The target was the activation domain protein of vitamin B12 dependent methionine synthase from Veillonellaceae.

Target sequence: MTKTALHIDEIKKEKIIHYGIQRNISEMDGTAIDKAITCILDFAEPRGLYEELPYDIPSHTFLGRQPFGVEGTQILPFLKQAEIIVAMTATLGKKVDAAIDNLFLEQKFTEGMILDCTAAAALESLLNKLTEIIDITYSRDEFKTAWRVCPGEGDFPLSQQVSILTALDSAKIGITVSKSRMIEPRKTITALSGLSSLQKMCNGSCGGCSMSGHCGDEDDI

Starting minibinder sequence: MIELSEEEIEAAQKHGFHPSPVLLKLAKKEVLDKFFSEKEKEIIILYIEGLKNFLKEKGIKIK

Predicted structure:
């Protein structure tokens, strides 16, 4: 596995507003968003891990220190075609969770909800940054991220998140699974990426409901 | 509608939408009716509904 220093470069206000609309937040003025951004930047303790996972095509099994079988079928063509598969996880840390909880304890519901949206935007920024680091790491061999999927997308079940975190030894950066199977810190994201050589066509690299990142990037910015 | 199941909460976390445990305790019908104004109740209810709708749009089963 590779620990990496992560920084939150920019939290895009457009992403925060987009998440707020999805969550039916009616009051999202610029001052409230600016305060939430400052709060995330003050409290966040960004950390990330990534590791190449060997994949055995016939058994649909990831090999390594903690082997696990793939559950789901929609991802299988993407796994078969990928030349390198990288698992990754990133977190904002416990203090962001506490800041959100404190706003709700103080009955500042709209502020807490805006902070939650701002944290989600920051987490997306961390995942994109981690993908960029992976692309730089593999660019000398002319590989690039072709697809990225999170557990819980398509028929790739949520239970696979724990398998991936275990394979990454995520406890080294403070990401743990509670007795109730919830991930702590709560603002944590986990993904698989498939890398392909620049020579290989993008067949199957974009188009699945689980695809994001370099080939399926729907970001407006 | 106003509450999230454990499965919905787990699914939301995978998409960065893990609701605060504090908010979930406050979002119970008895607590909302007893301690909060109609406007405060509406804000909380709309937020939970928004999250449920997002999960449905991602194809996650809601019970």
């Amino acid at each position: 596995m590779t620990k990496t220093a992560l920084h939150i470069d920019e939290i895009k206000k457009e992403k925060i507003i987009h998440y707020g609309i999805q969550r039916n937040i009616s009051e999202m003025d610029g001052t409230a968003i600016d305060k939430a951004i400052t709060c995330i930047l003050d409290f966040a303790e960004p950390r990330g891990l990534y590791e190449e996972l060997p994949y055995d095509i016939p058994s649909h099994t990831f090999l390594g220190r903690q082997p696990f079988g793939v559950e789901g079928t929609q991802i299988l063509p993407f796994l078969k075609q990928a030349e390198i598969i990288v698992a990754m996880t990133a977190t904002l840390g416990k203090k962001v969770d506490a800041a959100i909880d404190n706003l709700f304890l103080e009955q500042k519901f709209t502020e807490g909800m805006i902070l939650d949206c701002t944290a989600a935007a920051a987490l997306e920024s961390l995942l994109n940054k981690l993908t960029e680091i992976i692309d730089i790491t593999y660019s000398r061999d002319e590989f690039k991220t072709a697809w990225r999927v999170c557990p819980g997308e398509g028929d790739f079940p949520l239970s696979q998140q724990v398998s991936i975190l275990t394979a990454l030894d995520s406890a080294k950066i403070g990401i743990t699974v509670s007795k109730s199977r919830m991930i702590e810190p709560r603002k944590t994201i986990t993904a698989l990426s498939g890398l392909s050589s620049l020579q290989k066509m993008c067949n199957g690299s974009c188009g699945g409901c689980s695809m994001s990142g370099h080939c399926g990037d729907e970001d407006d910015i | 509608m106003i509450e999230l199941s454990e499965e919905e909460i787990e699914a939301a976390q995978k998409h960065g939408f893990h609701p605060s445990p504090v908010l979930l305790k406050l979002a119970k019908k008895e607590v909302l009716d007893k301690f909060f104004s109609e406007k405060e109740k509406e804000i909380i209810i709309l937020y939970i509904e928004g999250l449920k709708n997002f999960l449905k749009e991602k194809g996650i089963k809601i019970k």

All structures and effects on binding described here were computed with a model, not measured.

The first variant carried L46K, in the binder's fourth helix, and scored about level with the starting design, which remained the running best. Leucine and lysine both made a hydrogen bond to the target's Asn24 through their backbone. A backbone contact can survive a change of side chain, which probably explains the tolerance.

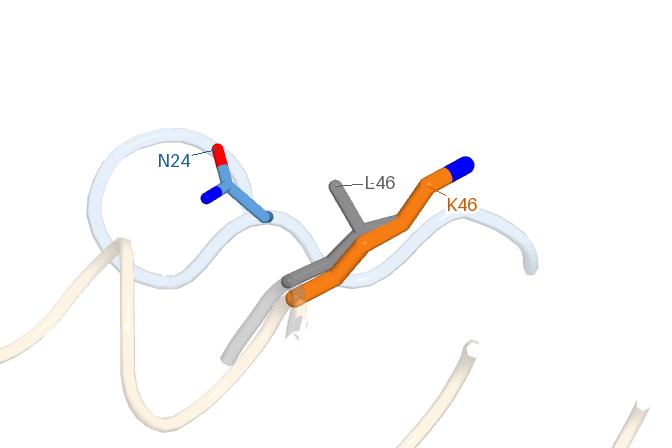
Close-up of L46K beside the target's Asn24, with the old side chain in gray, the new one in orange and the target in blue. Dashes in these pictures mark polar contacts in a single prediction; the discussion ignores those that don't recur across predictions.

I43Q, a turn earlier in the same helix, was predicted to weaken binding. The binder's Ile43 had rested against the target's Met113, a natural pairing of two nonpolar side chains. With glutamine there, the model could not place the binder with confidence, so the new contacts were unknown, but a polar amide was plausibly a poorer partner for methionine.

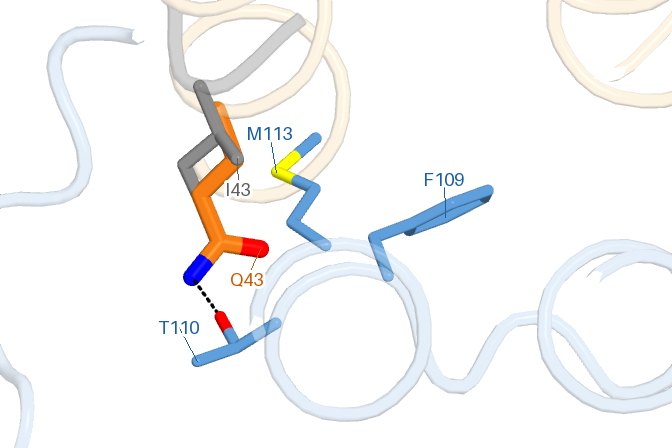
The I43Q edit is shown with the target's Phe109, Thr110 and Met113.

With Y47I, also in the fourth helix, the modelled interface deteriorated sharply. The binder's Tyr47 had done two jobs, packing against the target's Arg23, Ile25 and Met113 and forming a hydrogen bond to Asp116. No reliable pose emerged for the variant. Isoleucine is shorter and has neither a ring nor a hydroxyl, so it probably could not replace tyrosine at this partly polar site.

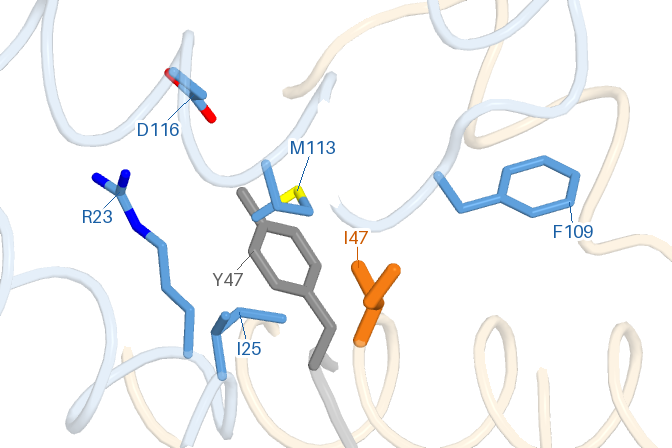
Y47I is shown among the target's Arg23, Ile25, Phe109, Met113 and Asp116.

The next variant combined H15Y in the first helix, F35K in the third and L46K. It scored above the starting design and became the running best, carrying all three edits forward. The contacts did not explain the gain. The binder's His15 had grazed the target's Gly152 and Glu153, while Tyr15 grazed only Gly152. Position 35 had no lasting contact before or after, and Lys46 kept the backbone bond to the target's Asn24.

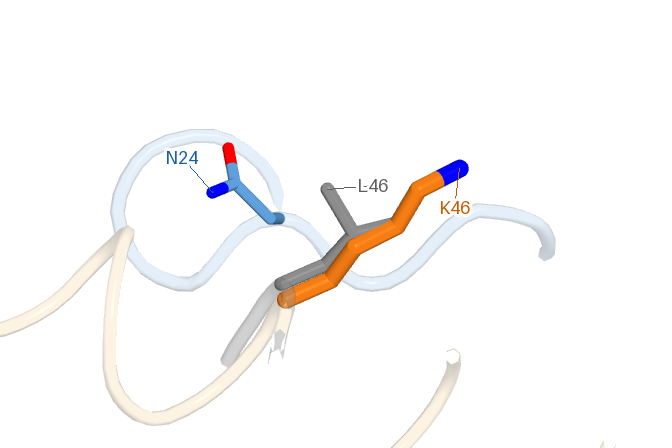
L46K, one of this variant's edits, is shown beside the target's Asn24.

F36L, in the loop before the fourth helix, was then combined with I43Q and Y47I, and the modelled interaction got much weaker. Leu36 kept the phenylalanine's contacts with the target's Gln107 and Phe109. Gln43 left the target's Met113 to lie against Phe109 and hydrogen-bond to Thr110, while Ile47 retained only Met113 among the tyrosine's partners. The binder's Leu23 also lost a contact with Met113. Two of these edits had already been unfavorable alone, so the result said little about F36L.

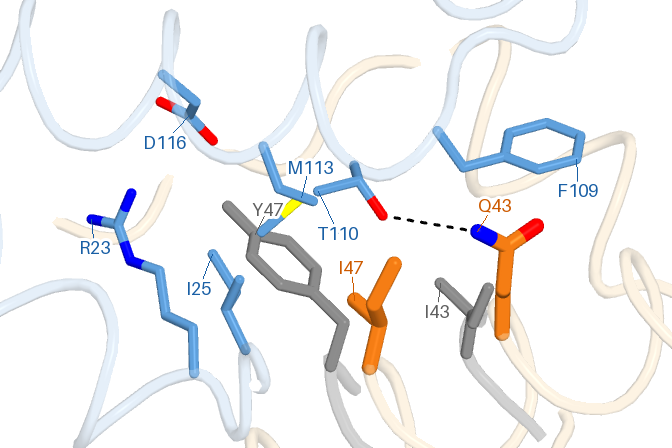
Y47I and I43Q are shown with the target's Arg23, Ile25, Phe109, Thr110, Met113 and Asp116.

H18R, in the loop after the first helix, was predicted to strengthen binding greatly and joined the running best. Histidine had packed against the target's Met182 and Arg186. Arginine kept both contacts and added a hydrogen bond to the backbone of Ile183 and a salt bridge with Glu184. Its long reach and charged, hydrogen-donating tip apparently outweighed the cost of lying near the positive Arg186. The binder's first helix gained contacts too: Glu10 met the target's Arg181, Gln13 bonded to that residue's backbone, and Lys14 packed against the target's Pro151.

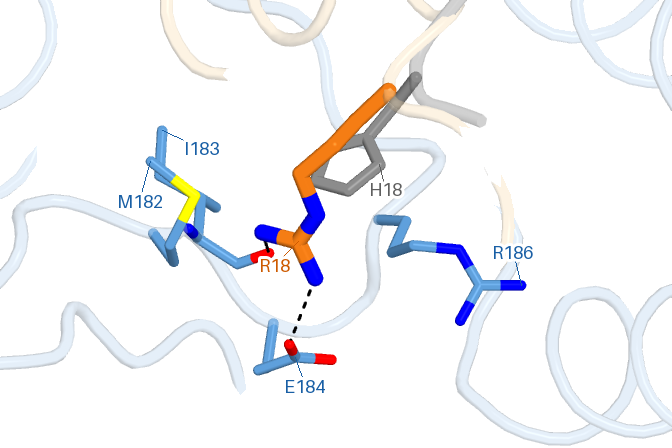
H18R is shown with the target's Met182, Ile183, Glu184 and Arg186.

Together, L23N, I43T and L51E were computed to be strongly unfavorable. In the running best, Leu23 of the second helix lay against the target's Phe104, while Ile43 and Leu51 of the fourth met the target's Met113 and Arg23, respectively. The variant's placement was too uncertain to read contacts from. Each edit made a nonpolar contact residue more polar, so lost hydrophobic packing was a reasonable explanation, though no single edit could be blamed.

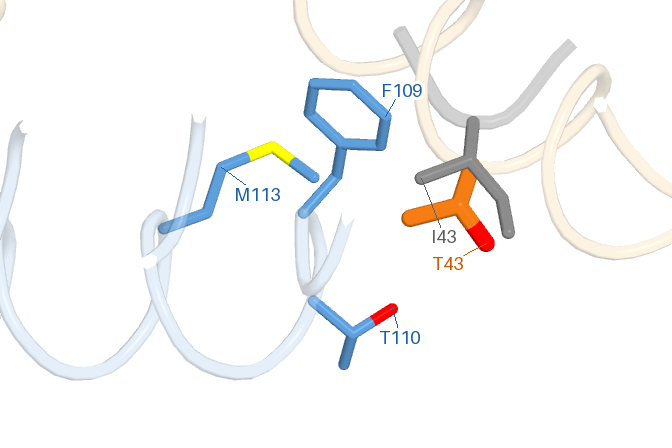
I43T is shown with the target's Phe109, Thr110 and Met113.

A variant with Y15H, R18I and V22A scored far below the running best. The restored His15 packed against the target's Leu158. Ile18 touched only the target's Arg186, giving up the Met182 contact, the Ile183 hydrogen bond and the Glu184 salt bridge. In the second helix, Ala22 still met the target's Asp101 and Leu105 but no longer reached Phe104. The binder's Glu10, Gln13 and Phe17 lost contacts as well. Removing the arginine probably mattered, given its earlier effect, but this variant did not isolate it.

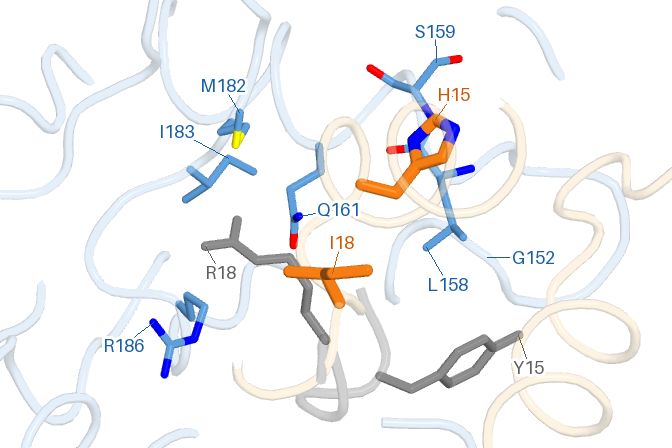
R18I and Y15H are shown with target residues including Gly152, Leu158, Met182, Ile183 and Arg186.

The single edit E49P made the modelled interaction far weaker. The binder's Glu49 had only brushed the target's Asn24, so there was little direct contact to lose, yet the model found no dependable pose for the variant. Proline lacks the backbone amide hydrogen that a helix needs, and it may have distorted the fourth helix, which presented Ile43 and Tyr47 to the target.

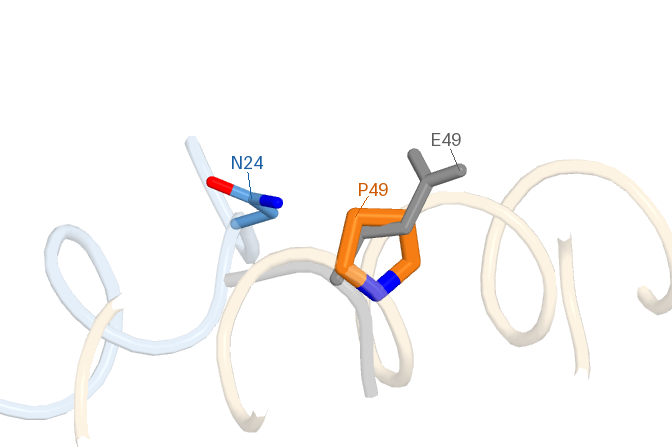
E49P is shown beside the target's Asn24.

With K35Y, G50K and L51Y, the modelled interface deteriorated greatly, and the binder took up a different pose. Lys35 had only skimmed the target's Gln107, whereas Tyr35 packed against the target's Ile25, Phe109 and Met113 and hydrogen-bonded to Arg23 and Thr110. Gly50 had lightly touched the target's Gln22, Arg23 and Asn24, but Lys50 found no consistent partner. Tyr51 lost the leucine's contact with the target's Arg23 and merely grazed Met182. Larger side chains at 50 and 51 may not have fitted the original arrangement, and the many new contacts of Tyr35 did not add up to a better interface.

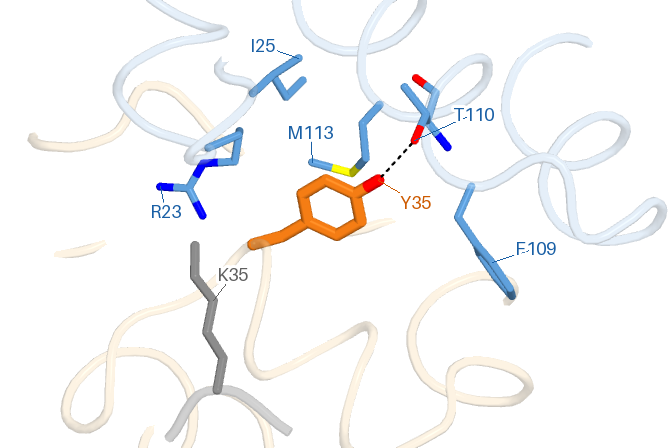
K35Y is shown with the target's Arg23, Ile25, Phe109, Thr110 and Met113, with the old binder laid onto the new pose.

K14R, F36M and E40G together left predicted binding essentially unchanged and were not kept. In the first helix, Arg14 preserved the lysine's hydrogen bond to the backbone of the target's Pro151 and its contact with Leu158. It traded packing against Pro151 and Gly152 for Cys150 and added a salt bridge with Glu153. Met36 held the target's Phe109 but lost Gln107, Gly40 hardly reached Phe109 where glutamate had packed, and the binder's Leu26 picked up the target's Phe104. Gains and losses may have cancelled, or each may have been small.

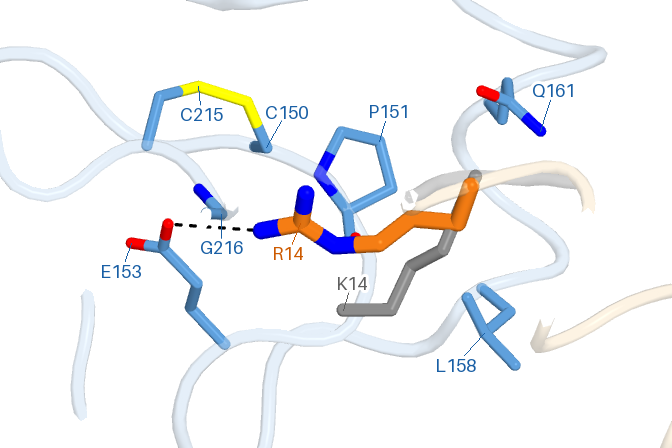
K14R is shown with target residues including Cys150, Pro151, Glu153 and Leu158.

E6I, early in the first helix, was computed to be roughly neutral, and the running best stayed as it was. Neither glutamate nor isoleucine held a contact with the target, which probably explains why so large a chemical change mattered so little.

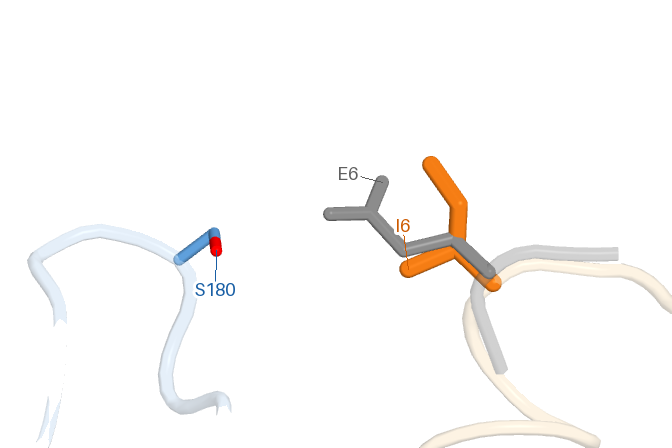
E6I is shown with the target's Ser180.

The combination of K14R, R18K and P19Y was predicted to weaken binding severely. The pose shifted, and Arg14 lacked the lysine's bond to the target's Pro151, lying instead by Leu158, Gln161 and the like-charged Arg181. Of the arginine's target partners, Lys18 kept only Arg186. In the same loop, Pro19 had brushed the target's Arg186, and Tyr19 added just a light touch on Asp116. Elsewhere, the binder's Tyr15 and Tyr47 gained contacts while Glu10, Gln13 and Phe17 lost some. Positive charge alone may not have sufficed at position 18, although removing the proline could also have reshaped the loop.

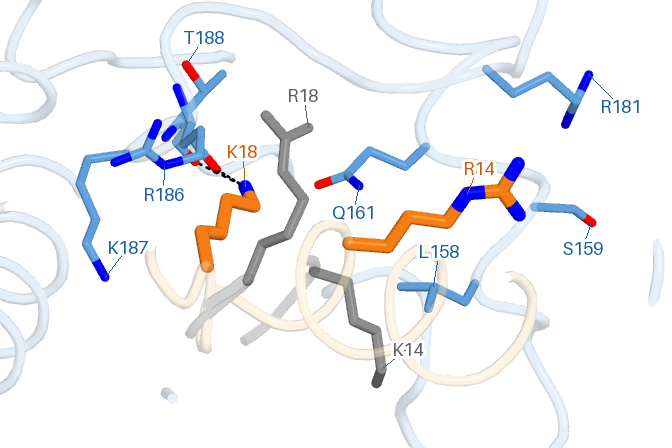
K14R and R18K are shown with target residues including Leu158, Gln161, Arg181 and Arg186.

A variant carrying E10D, F17Y and Y47N scored below the running best. In the first helix, Asp10 kept the glutamate's salt bridge with the target's Arg181 but lost its packing against Arg181 and Met182. In the following loop, Tyr17 retained the phenylalanine's contacts with the target's Tyr19, Arg23 and Ala120 and added a hydrogen bond to the Tyr19 backbone. Asn47 still met the target's Arg23 and Met113 and gained hydrogen bonds to Arg23, but no longer reached Ile25 or Asp116. The new bonds may have failed to offset what the shorter side chains gave up.

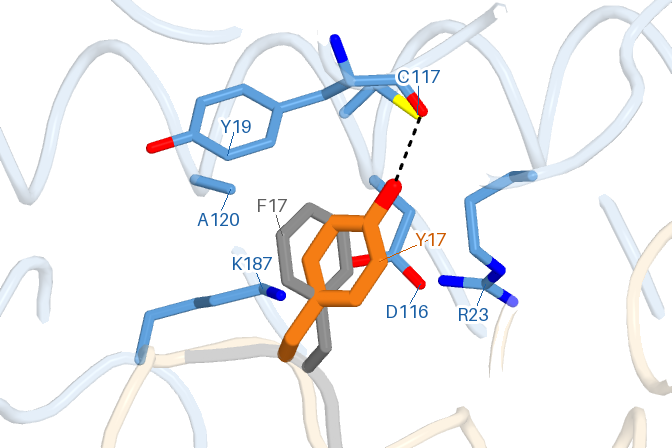
F17Y is shown with target residues including Tyr19, Arg23 and Ala120.

When V22A, K35Q and F54Y were made together, the modelled interaction got weaker. Ala22 again lost the valine's contact with the target's Phe104 while keeping Asp101 and Leu105. Gln35 gave up the lysine's faint touch on the target's Gln107, and Tyr54, in the fourth helix, lay against the target's Gln22 and Arg23 as phenylalanine had. Reduced packing at position 22 was a plausible cause, though V22A was not tested alone.

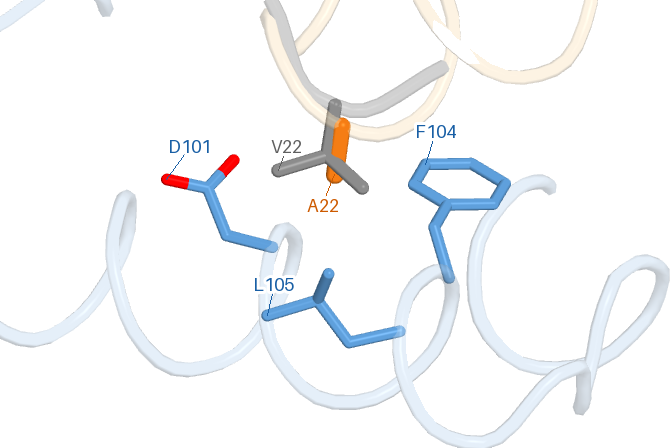
V22A is shown with the target's Asp101, Phe104 and Leu105.

E49H scored on a par with the running best and was not carried forward. Histidine, like glutamate, only grazed the target's Asn24. This tolerance supported the idea that proline's cost here had come from its effect on the helix rather than from the loss of glutamate.

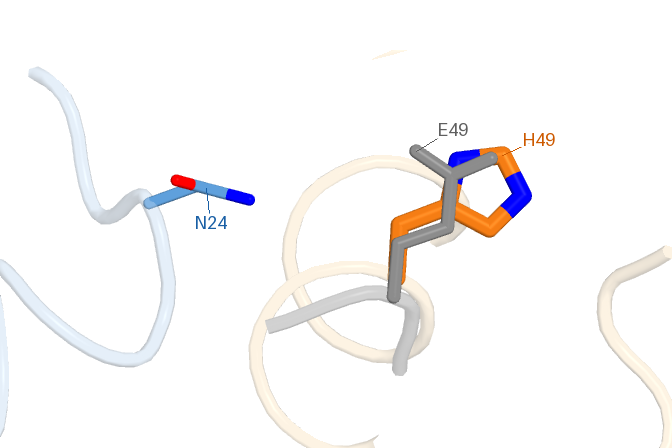
E49H is shown beside the target's Asn24.

Q13M, G16L and P21G were jointly computed to be highly unfavorable. The binder's Gln13 had hydrogen-bonded to the backbone of the target's Arg181 and Ile183 and packed against Met182 and Ile183. Gly16, in the loop, had bonded through its backbone to the target's Lys187, and Pro21, in the second helix, had rested on the target's Arg186. The variant could not be placed reliably. Methionine cannot reproduce glutamine's hydrogen bonds, and replacing glycine and proline changes the shapes a backbone prefers, so any of the edits might have contributed.

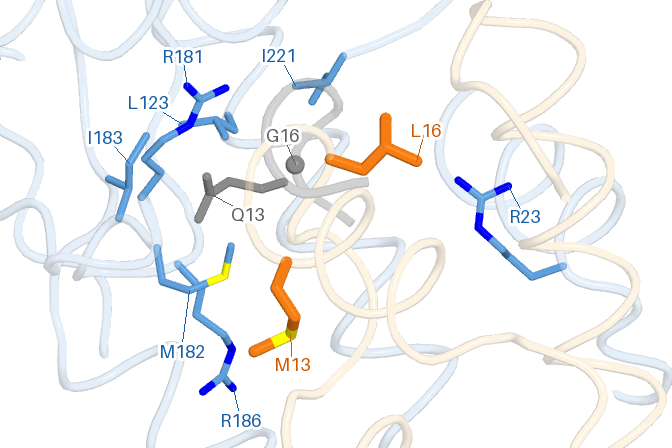
Q13M and G16L are shown with target residues including Arg181, Met182, Ile183 and Arg186, with the variant laid onto the earlier design's pose.

The best design overall carried H15Y, H18R, F35K and L46K. It scored far above the start, and its interface was predicted with confidence.

Final minibinder sequence: MIELSEEEIEAAQKYGFRPSPVLLKLAKKEVLDKKFSEKEKEIIIKYIEGLKNFLKEKGIKIK

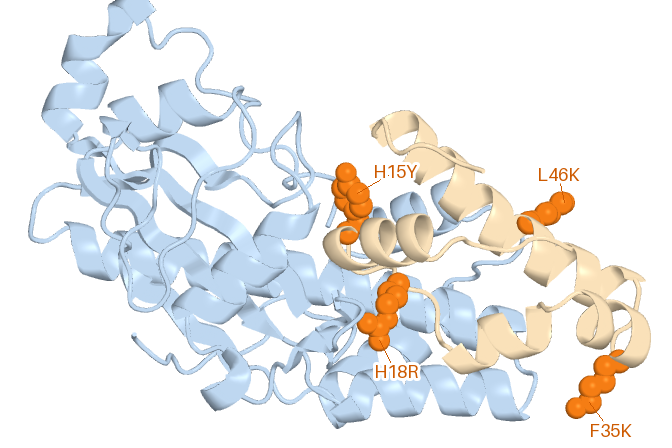
The whole final complex is shown with the target in pale blue, the binder in pale orange and the side chains that differ from the start as orange spheres.

The predictions most clearly favored arginine at binder position 18, reaching the target's Glu184 and Ile183 backbone, tyrosine at 47, combining ring packing with a hydrogen bond to the target's Asp116, and a nonpolar side chain such as isoleucine at 43, against the target's Met113. More tentatively, since the evidence came from combined edits, they favored the binder's nonpolar Val22 and Leu23 against the target's Phe104, Leu51 against the target's Arg23, and the polar Glu10 and Gln13 along the target strand from Arg181 to Ile183. Binder positions 6, 46 and 49 tolerated some substitution. The predictions argued against proline within the fourth helix and against shortening the main packing residues or making them polar. They also suggested caution about adding bulk at 50 and 51 or replacing the binder's Gly16, Pro19 and Pro21, which may have held Arg18 in position.